# Antibody substitutions against fungal uS19m

The target is the fungal small ribosomal subunit protein uS19m.

Target sequence: MTRSVWKGPFFVNFPNLKQAIERGIPIKTKVRACTILPSHVGAKFLIHNGKNYLPLAVTAEMVGHKLGEFAPTRVRFSYRQTKNK

Starting antibody Fv, with heavy and light chains each numbered sequentially: VH: EVQLVQSGAEVKKPGSSVKVSCKASGGSSSYYWISWVRQAPGQGLEWMGGILSFIDKANYAQKFQGRVTITADESTSTAYMELSSLRSEDTAVYYCARIDLTTLILQDSWGQGTLVTVSS VL: NFMLTQPHSVSESPGKTVTISCTRSSGKIDNGFVYWYQQRPGSAPTTVIYRGDKLASGVPDRFSGSIDSSSNSASLTISGLKTEDEADYYCQSYDLSVKQKVFGGGTKLTVL

Here is the predicted structure of the unmutated complex.
């Protein structure tokens, strides 16, 4: 119940999503916390990062991630870490 | 536009490991998806795994889980695939394929392929 | 888990039209997940169709892709066939349940 809502994904209903995908019309959004669903694959988003709208074409591999992960704010790290995977 | 150049052919003994590199040039995006696909002689394409570079999250085909490691080094625009415990049936051409995630066109570019021969 | 089934080979004369099928064994085939690749002998694959019916950059418009929900299949159609179209063709989709790419077995196209 309430616990499952806390663990569940957050998502937004985009009106005319299927038509936008079919016609290649970008969907402008500020909802960065939206979880990418299977129905979003093939969608083109313009995702607000606090300053600009950044383009993203959604692929199947992105399902389960948040839209905002692909529209970073202007990053001001001191330096980059080497990643070990 | 983006060109992918892979490391050269390798001859390996059974039980050893191989690490193939895939370097991107001509592009500037750090947001990309890389897949590794192999093709044994006379056979079809077989997906091994892939990595979402920005998040540094890899997924592997079930068949290769535990033997394959896929990584990306953003500072050199290079992705790597390492396959361990090599067997003769791992003899194949290994390809990398990359999609730039900041374009609105979901079209991948392929590397030239790397022949790995596993023989005693 | 699903499989993608393609005919092993097809052949057709220059100037004619050929269609290569790609049938998904379970679950519904979806436009947004289907890619087609061309591989000429001795070369790496190249993308010809992305997301079911979108023509990749530099690919002649005599190539087209489609989805048939009733047969649960995708198709690659090449009209005005040329000898340079002789290649292996692979369809590919994505299995969301296991987060894995799935390739069809490939189709050898011969132009005679």
């Amino acid at each position: 119940m309430t616990r499952s809502v806390w663990k569940g994904p957050f998502f937004v209903n985009f009106p005319n999503l299927k038509q936008a995908i079919e016609r290649g019309i970008p969907i402008k959004t500020k909802v960065r916390a939206c979880t990418i669903l299977p129905s979003h694959v093939g969608a083109k988003f313009l995702i607000h990062n606090g300053k600009n709208y950044l383009p993203l074409a959604v692929t199947a591999e992105m399902v389960g991630h948040k839209l905002g992960e692909f529209a970073p704010t202007r990053v001001r790290f001191s330096y980059r870490q080497t990643k070990n995977k | 536009e983006v060109q992918l150049v892979q490391s050269g052919a390798e001859v390996k003994k059974p039980g050893s490991s191989v690490k193939v590199s895939c370097k991107a040039s001509g592009g500037s995006s750090s947001y990309y998806w890389i897949s590794w696909v192999r093709q044994a002689p006379g056979q079809g394409l077989e997906w091994m795994g892939g990595i979402l570079s920005f998040i540094d999250k890899a997924n592997y085909a079930q068949k290769f889980q535990g033997r394959v490691t896929i990584t990306a080094d953003e500072s050199t625009s290079t992705a790597y695939m390492e396959l361990s415990s090599l067997r003769s049936e791992d003899t194949a051409v290994y390809y990398c394929a990359r999609i730039d995630l900041t374009t609105l066109i979901l079209q991948d570019s392929w590397g030239q392929g790397t022949l790995v021969t596993v023989s005693s | 888990n699903f499989m993608l089934t393609q005919p092993h080979s097809v052949s057709e004369s220059p100037g004619k039209t050929v269609t290569i099928s790609c049938t998904r064994s379970s679950g519904k085939i979806d436009n947004g997940f289907v890619y087609w690749y061309q591989q000429r002998p001795g070369s790496a694959p190249t993308t010809v169709i992305y997301r079911g019916d979108k023509l990749a950059s530099g690919v002649p418009d005599r190539f087209s892709g489609s989805i048939d929900s009733s047969s649960n299949s995708a198709s690659l159609t090449i009209s005005g066939l040329k000898t340079e179209d002789e290649a292996d063709y692979y369809c590919q989709s994505y299995d969301l349940s296991v987060k894995q790419k799935v390739f069809g077995g490939g189709t050898k196209l011969t132009v005679l």

All structures and binding outcomes here are computed predictions, not measurements.

## Candidate 1

How does predicted binding shift, if at all, with glycine in place of heavy Asp56?

Result: It hardly shifts, so the starting design remains the reference, the best so far. Neither residue touches the target steadily, though the pose moves and heavy Leu52 reaches target His65.

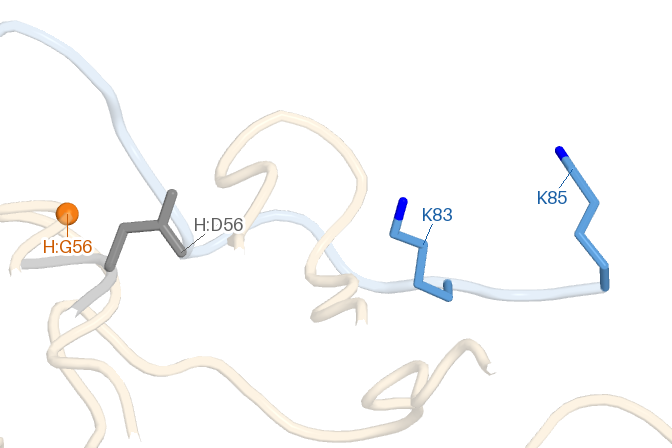
Glycine (orange) in place of heavy Asp56 (gray), with target Lys83 and Lys85 (blue). Here and below, any dashes link polar atoms that lie close in one sampled model; some don't hold up in repeat predictions, and the text doesn't count them.

## Candidate 2

Are histidine in place of heavy Phe54 and tryptophan in place of heavy Thr103 together affinity-enhancing, affinity-reducing or neutral?

Result: Predicted neutral. Where threonine had no steady contact, tryptophan lies against target Pro26, Lys44, Leu46 and Pro55. However, histidine gives up target Pro72 and only grazes Glu69, while heavy Leu104 and Leu106 leave target Lys44 and Ala57 in the altered pose. Gains and losses may cancel.

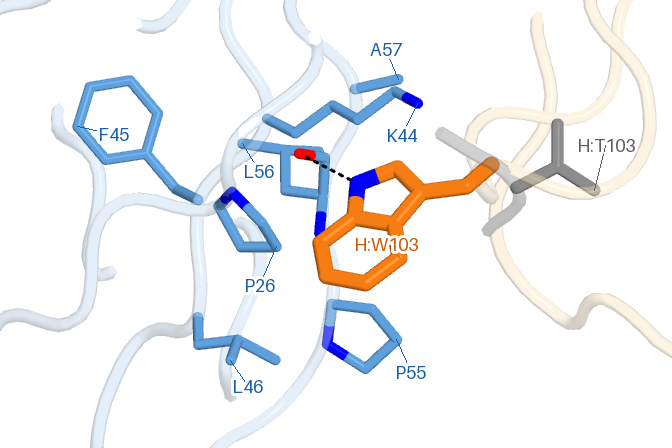
Tryptophan in place of heavy Thr103, with target Pro26, Lys44, Leu46 and Pro55.

## Candidate 3

Does a candidate with tryptophan in place of heavy Phe54 and leucine in place of heavy Ile55 outperform the reference?

Result: No, they are predicted to perform alike. As the pose adjusts, tryptophan keeps target Pro72, adds Arg76 and hydrogen-bonds to the Glu69 backbone. Leucine keeps target Phe70 and trades Glu69 for His65.

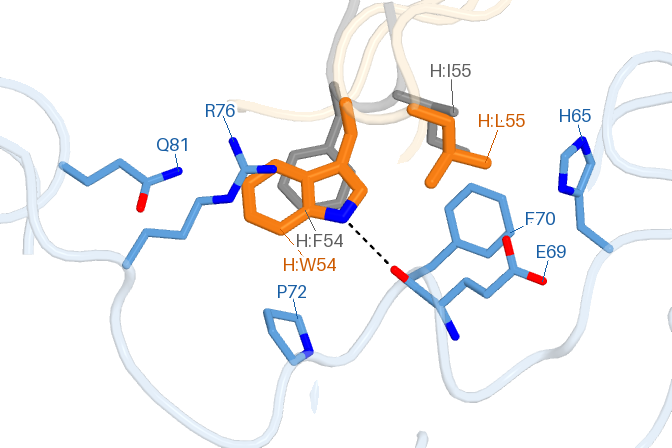
Tryptophan and leucine in place of heavy Phe54 and Ile55, with target His65, Glu69, Phe70, Pro72 and Arg76.

## Candidate 4

Would phenylalanine in place of light Tyr94 loosen the antibody's grip?

Result: No, its modelled grip stays about the same. Both rings rest on target Ala60 and Glu61, suggesting the hydroxyl is dispensable. The pose moves, and light Lys99 hydrogen-bonds to the backbone of target Val63.

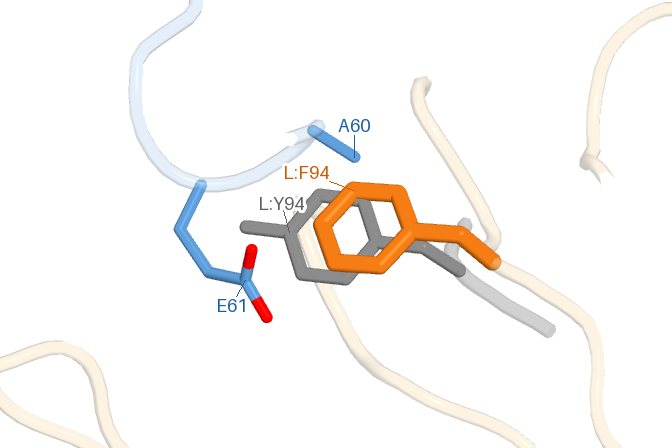
Phenylalanine in place of light Tyr94, with target Ala60 and Glu61.

## Candidate 5

Does binding shift with arginine in place of light Lys101?

Result: Predicted binding holds level, although the pose changes. Either positive side chain forms a salt bridge with target Glu61.

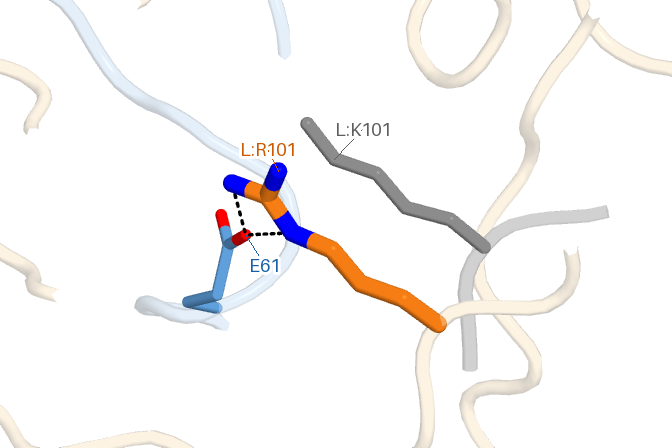
Arginine in place of light Lys101, with target Glu61.

## Candidate 6

Is tryptophan in place of heavy Asp56 affinity-enhancing, affinity-reducing or neutral?

Result: Neutral, as computed. The pose moves, but the bulky ring, like aspartate and glycine, finds no lasting partner on the target.

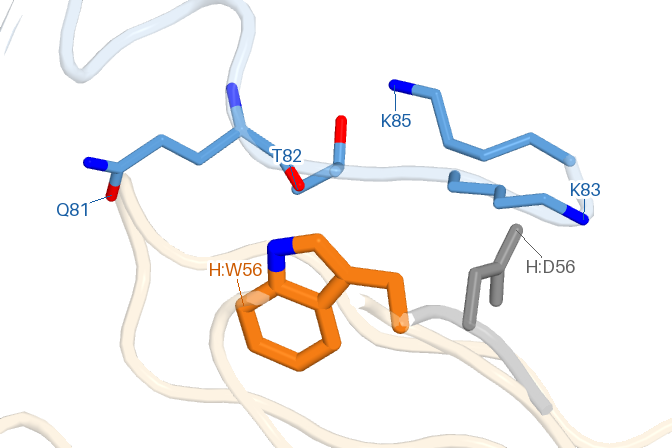
Tryptophan in place of heavy Asp56, with target Gln81, Thr82, Lys83 and Lys85.

## Candidate 7

With arginine in place of heavy Tyr31 and phenylalanine in place of heavy Leu52, does the antibody outperform the reference?

Result: Yes, it is predicted to, and both substitutions enter the reference. Tyrosine rested on target Pro72, whereas arginine hydrogen-bonds to the Phe70 backbone. Leucine reached only target Phe70, whereas phenylalanine also covers Glu61 and Met62, plausibly because its ring is broader. In the new pose, heavy Phe54 moves from target Pro72 to Phe70. This comparison credits neither substitution alone.

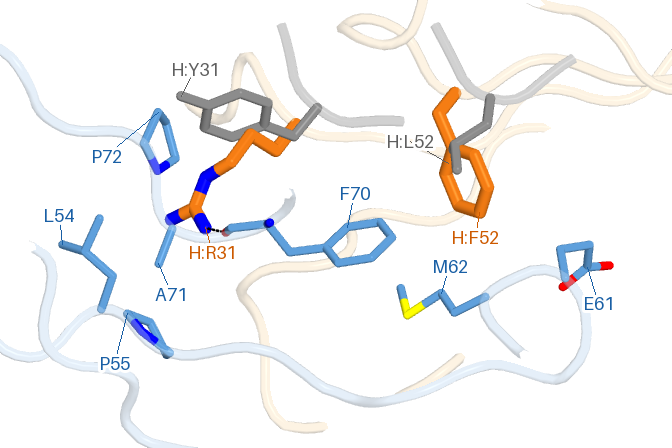
Arginine and phenylalanine in place of heavy Tyr31 and Leu52, with target Glu61, Met62, Phe70 and Pro72.

## Candidate 8

Would leucine in place of heavy Arg31 cost any grip?

Result: No, the expected grip is much the same. Leucine only brushes target Phe70 and loses the hydrogen bond to its backbone, so that bond appears inessential.

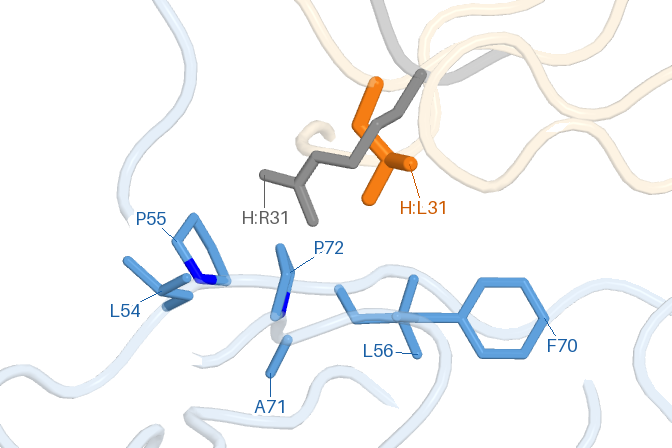
Leucine in place of heavy Arg31, with target Leu54, Pro55, Phe70 and Pro72.

## Candidate 9

How does binding shift with tyrosine in place of heavy Ile55 and leucine in place of light Tyr94?

Result: It is predicted to shift downward. The new tyrosine leaves target Phe70, leaning on His65 and hydrogen-bonding to it and Glu69. Leucine keeps target Ala60 but loses Glu61, and heavy Arg31 loses its bond to target Phe70.

Elsewhere, heavy Ile99, heavy Leu106 and light Lys99 gain target Thr59, Gly42 and Val63, respectively. The losses may outweigh these gains, but neither substitution can be blamed alone.

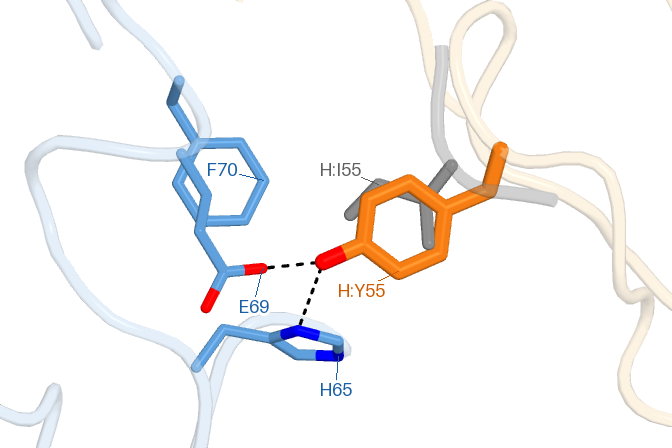
Tyrosine in place of heavy Ile55, with target His65, Glu69 and Phe70.

## Candidate 10

Does serine in place of heavy Thr102 enhance affinity, reduce it or count as neutral?

Result: The prediction is neutral. Both small residues merely skim target Pro55. Heavy Leu104 picks up target Pro55, Leu56 and Ala57 without evident benefit.

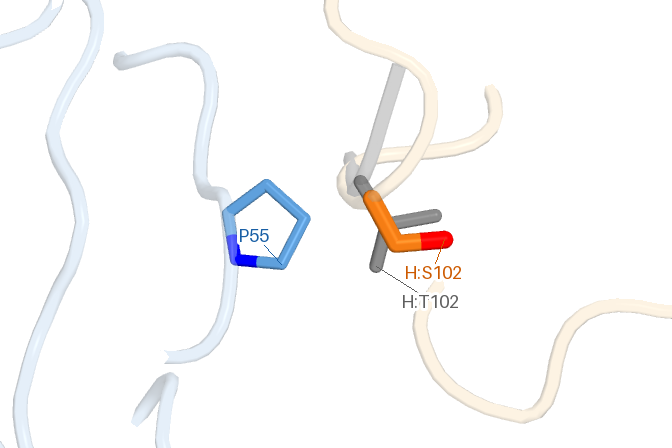
Serine in place of heavy Thr102, with target Pro55.

## Candidate 11

Does glutamate in place of heavy Phe54 beat the reference?

Result: No, their modelled binding is alike. The ring lay against target Phe70, while glutamate meets Pro72. A new salt bridge between heavy Lys57 and target Glu69 may offset the lost aromatic packing.

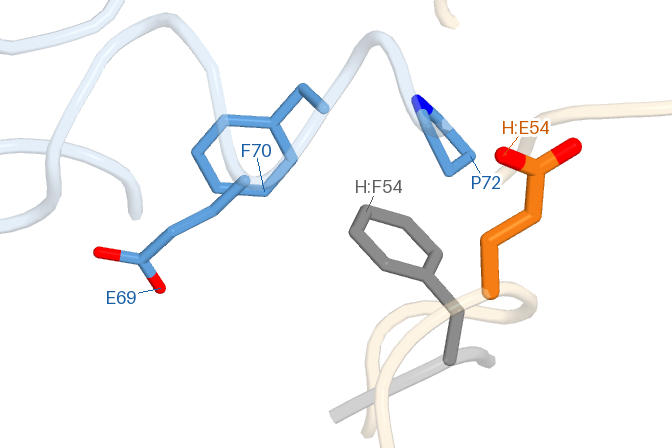
Glutamate in place of heavy Phe54, with target Glu69, Phe70 and Pro72.

## Candidate 12

Would isoleucine in place of heavy Phe52 loosen the grip?

Result: Yes, the predicted grip loosens. Isoleucine retains target Phe70 but loses Glu61 and Met62, resembling the original leucine. Hydrophobicity alone seems insufficient without the ring's reach.

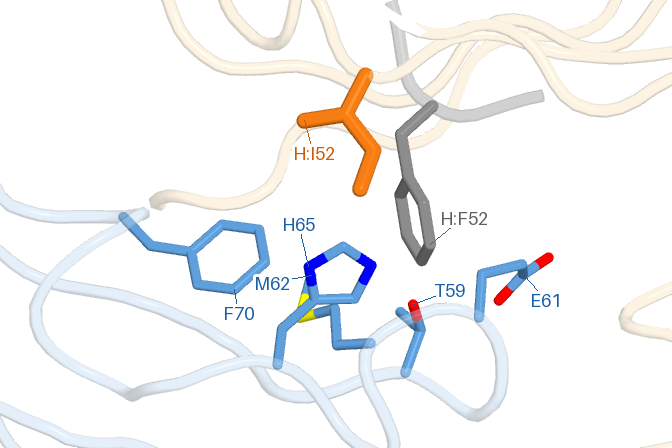
Isoleucine in place of heavy Phe52, with target Glu61, Met62 and Phe70.

## Candidate 13

Which way, if either, does binding shift with tyrosine in place of heavy Trp33?

Result: Predicted binding shifts upward, and tyrosine joins the reference. Both rings sit against target Glu61, so the contacts do not explain the gain. A smaller ring may fit more easily.

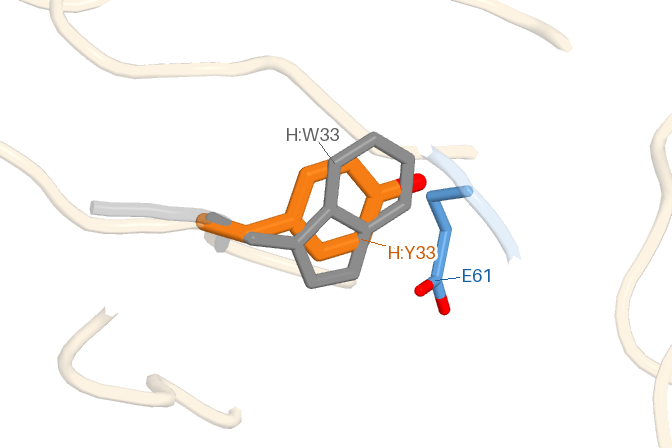
Tyrosine in place of heavy Trp33, with target Glu61.

## Candidate 14

Are methionine in place of heavy Ile55 and aspartate in place of heavy Leu104 jointly affinity-enhancing, affinity-reducing or neutral?

Result: Predicted neutral. Methionine keeps target Phe70 and adds His65. Aspartate loses target Gly24 but stays against Lys44, adding a salt bridge whose value may be offset by the cost of shedding water.

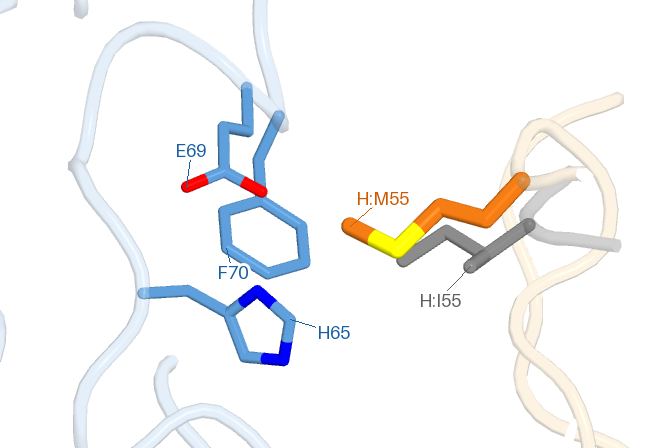
Methionine in place of heavy Ile55, with target His65, Glu69 and Phe70.

## Candidate 15

Does asparagine in place of heavy Phe52 outperform the reference?

Result: No, it is predicted to underperform by a wide margin. The antibody cannot be placed reliably, so its contacts are unknown. A small polar amide probably cannot replace a ring spanning target Glu61, Met62 and Phe70.

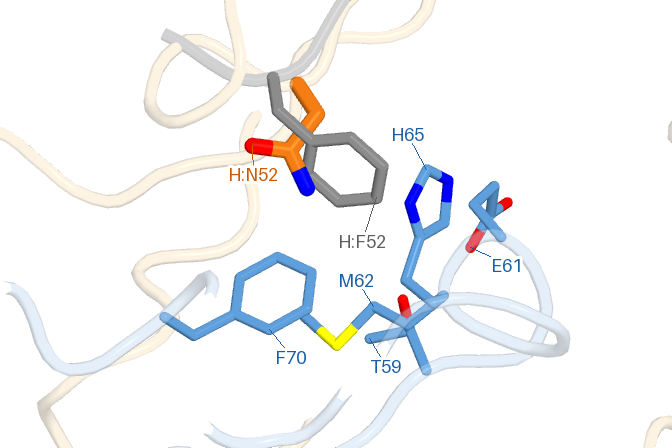
Asparagine in place of heavy Phe52, with target Glu61, Met62 and Phe70.

## Candidate 16

Would the antibody lose grip with histidine in place of heavy Tyr33?

Result: No, its computed grip is about the same. Histidine also rests against target Glu61, consistent with a single ring being enough here.

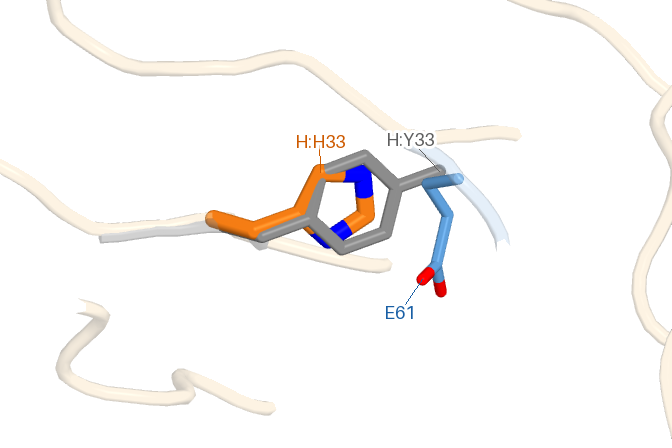
Histidine in place of heavy Tyr33, with target Glu61.

## Candidate 17

How does binding respond to isoleucine in place of heavy Leu106?

Result: No appreciable shift is predicted. Leucine's contacts with target Ala57 and Thr59 disappear, while light Lys101 gains packing against target Glu61. The lost contacts may be minor or compensated.

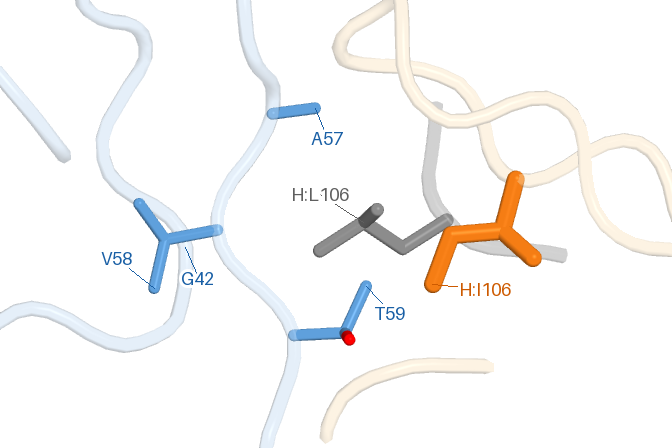
Isoleucine in place of heavy Leu106, with target Ala57 and Thr59.

## Candidate 18

Is valine in place of heavy Phe54 affinity-enhancing, affinity-reducing or neutral?

Result: Predicted affinity-enhancing, so valine is kept. It touches both target Phe70 and Pro72, where phenylalanine met only Phe70. The pose changes, and heavy Arg31 reaches target Leu54. A compact hydrophobic side chain may let the neighboring loops settle better.

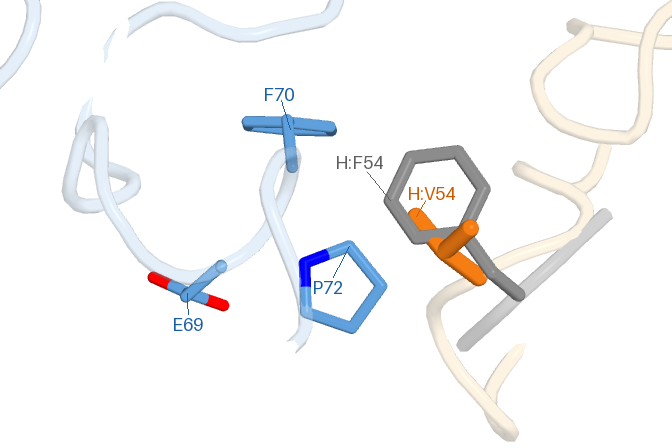
Valine in place of heavy Phe54, with the old binder laid onto the new pose and target Glu69, Phe70 and Pro72.

## What does this target want from a binder?

The best design, candidate 18, carries heavy Arg31, Tyr33, Phe52 and Val54. It is predicted to bind far better than the start, with a confidently modelled interface.

Final sequence: VH: EVQLVQSGAEVKKPGSSVKVSCKASGGSSSRYYISWVRQAPGQGLEWMGGIFSVIDKANYAQKFQGRVTITADESTSTAYMELSSLRSEDTAVYYCARIDLTTLILQDSWGQGTLVTVSS VL: NFMLTQPHSVSESPGKTVTISCTRSSGKIDNGFVYWYQQRPGSAPTTVIYRGDKLASGVPDRFSGSIDSSSNSASLTISGLKTEDEADYYCQSYDLSVKQKVFGGGTKLTVL

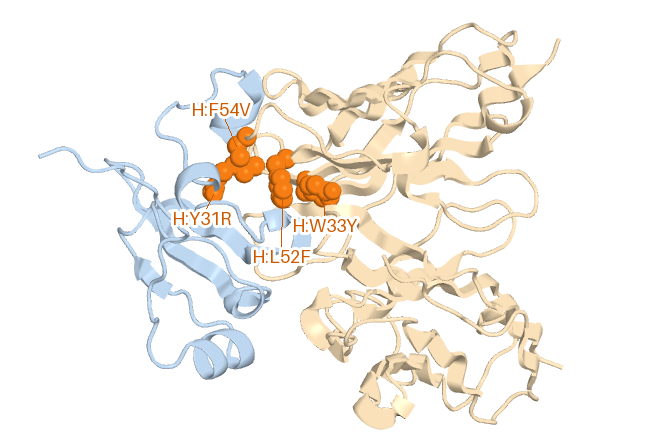
The final complex, with the target pale blue, the binder pale orange and side chains that differ from the start as orange spheres.

Above all, the predictions favor phenylalanine at heavy position 52, spanning target Glu61, Met62 and Phe70. Around it, they favor compact valine at heavy 54, against target Phe70 and Pro72, and a single ring at heavy 33, against target Glu61. Nonpolar side chains at heavy 55 preserve contact with target Phe70, while heavy 31 accepts arginine or leucine.

In the light chain, an aromatic ring at 94 and a positive charge at 101 also suit target Glu61. Heavy Leu101 adds a backbone hydrogen bond with target Ala57, and light Phe33 and Leu96 cover target Val41 and Val63, though these three binder positions go untested.

The predictions argue against smaller side chains at heavy 52, especially polar asparagine, and against combining heavy Tyr55 with light Leu94. Extra hydrogen bonds or salt bridges do not by themselves ensure better predicted binding.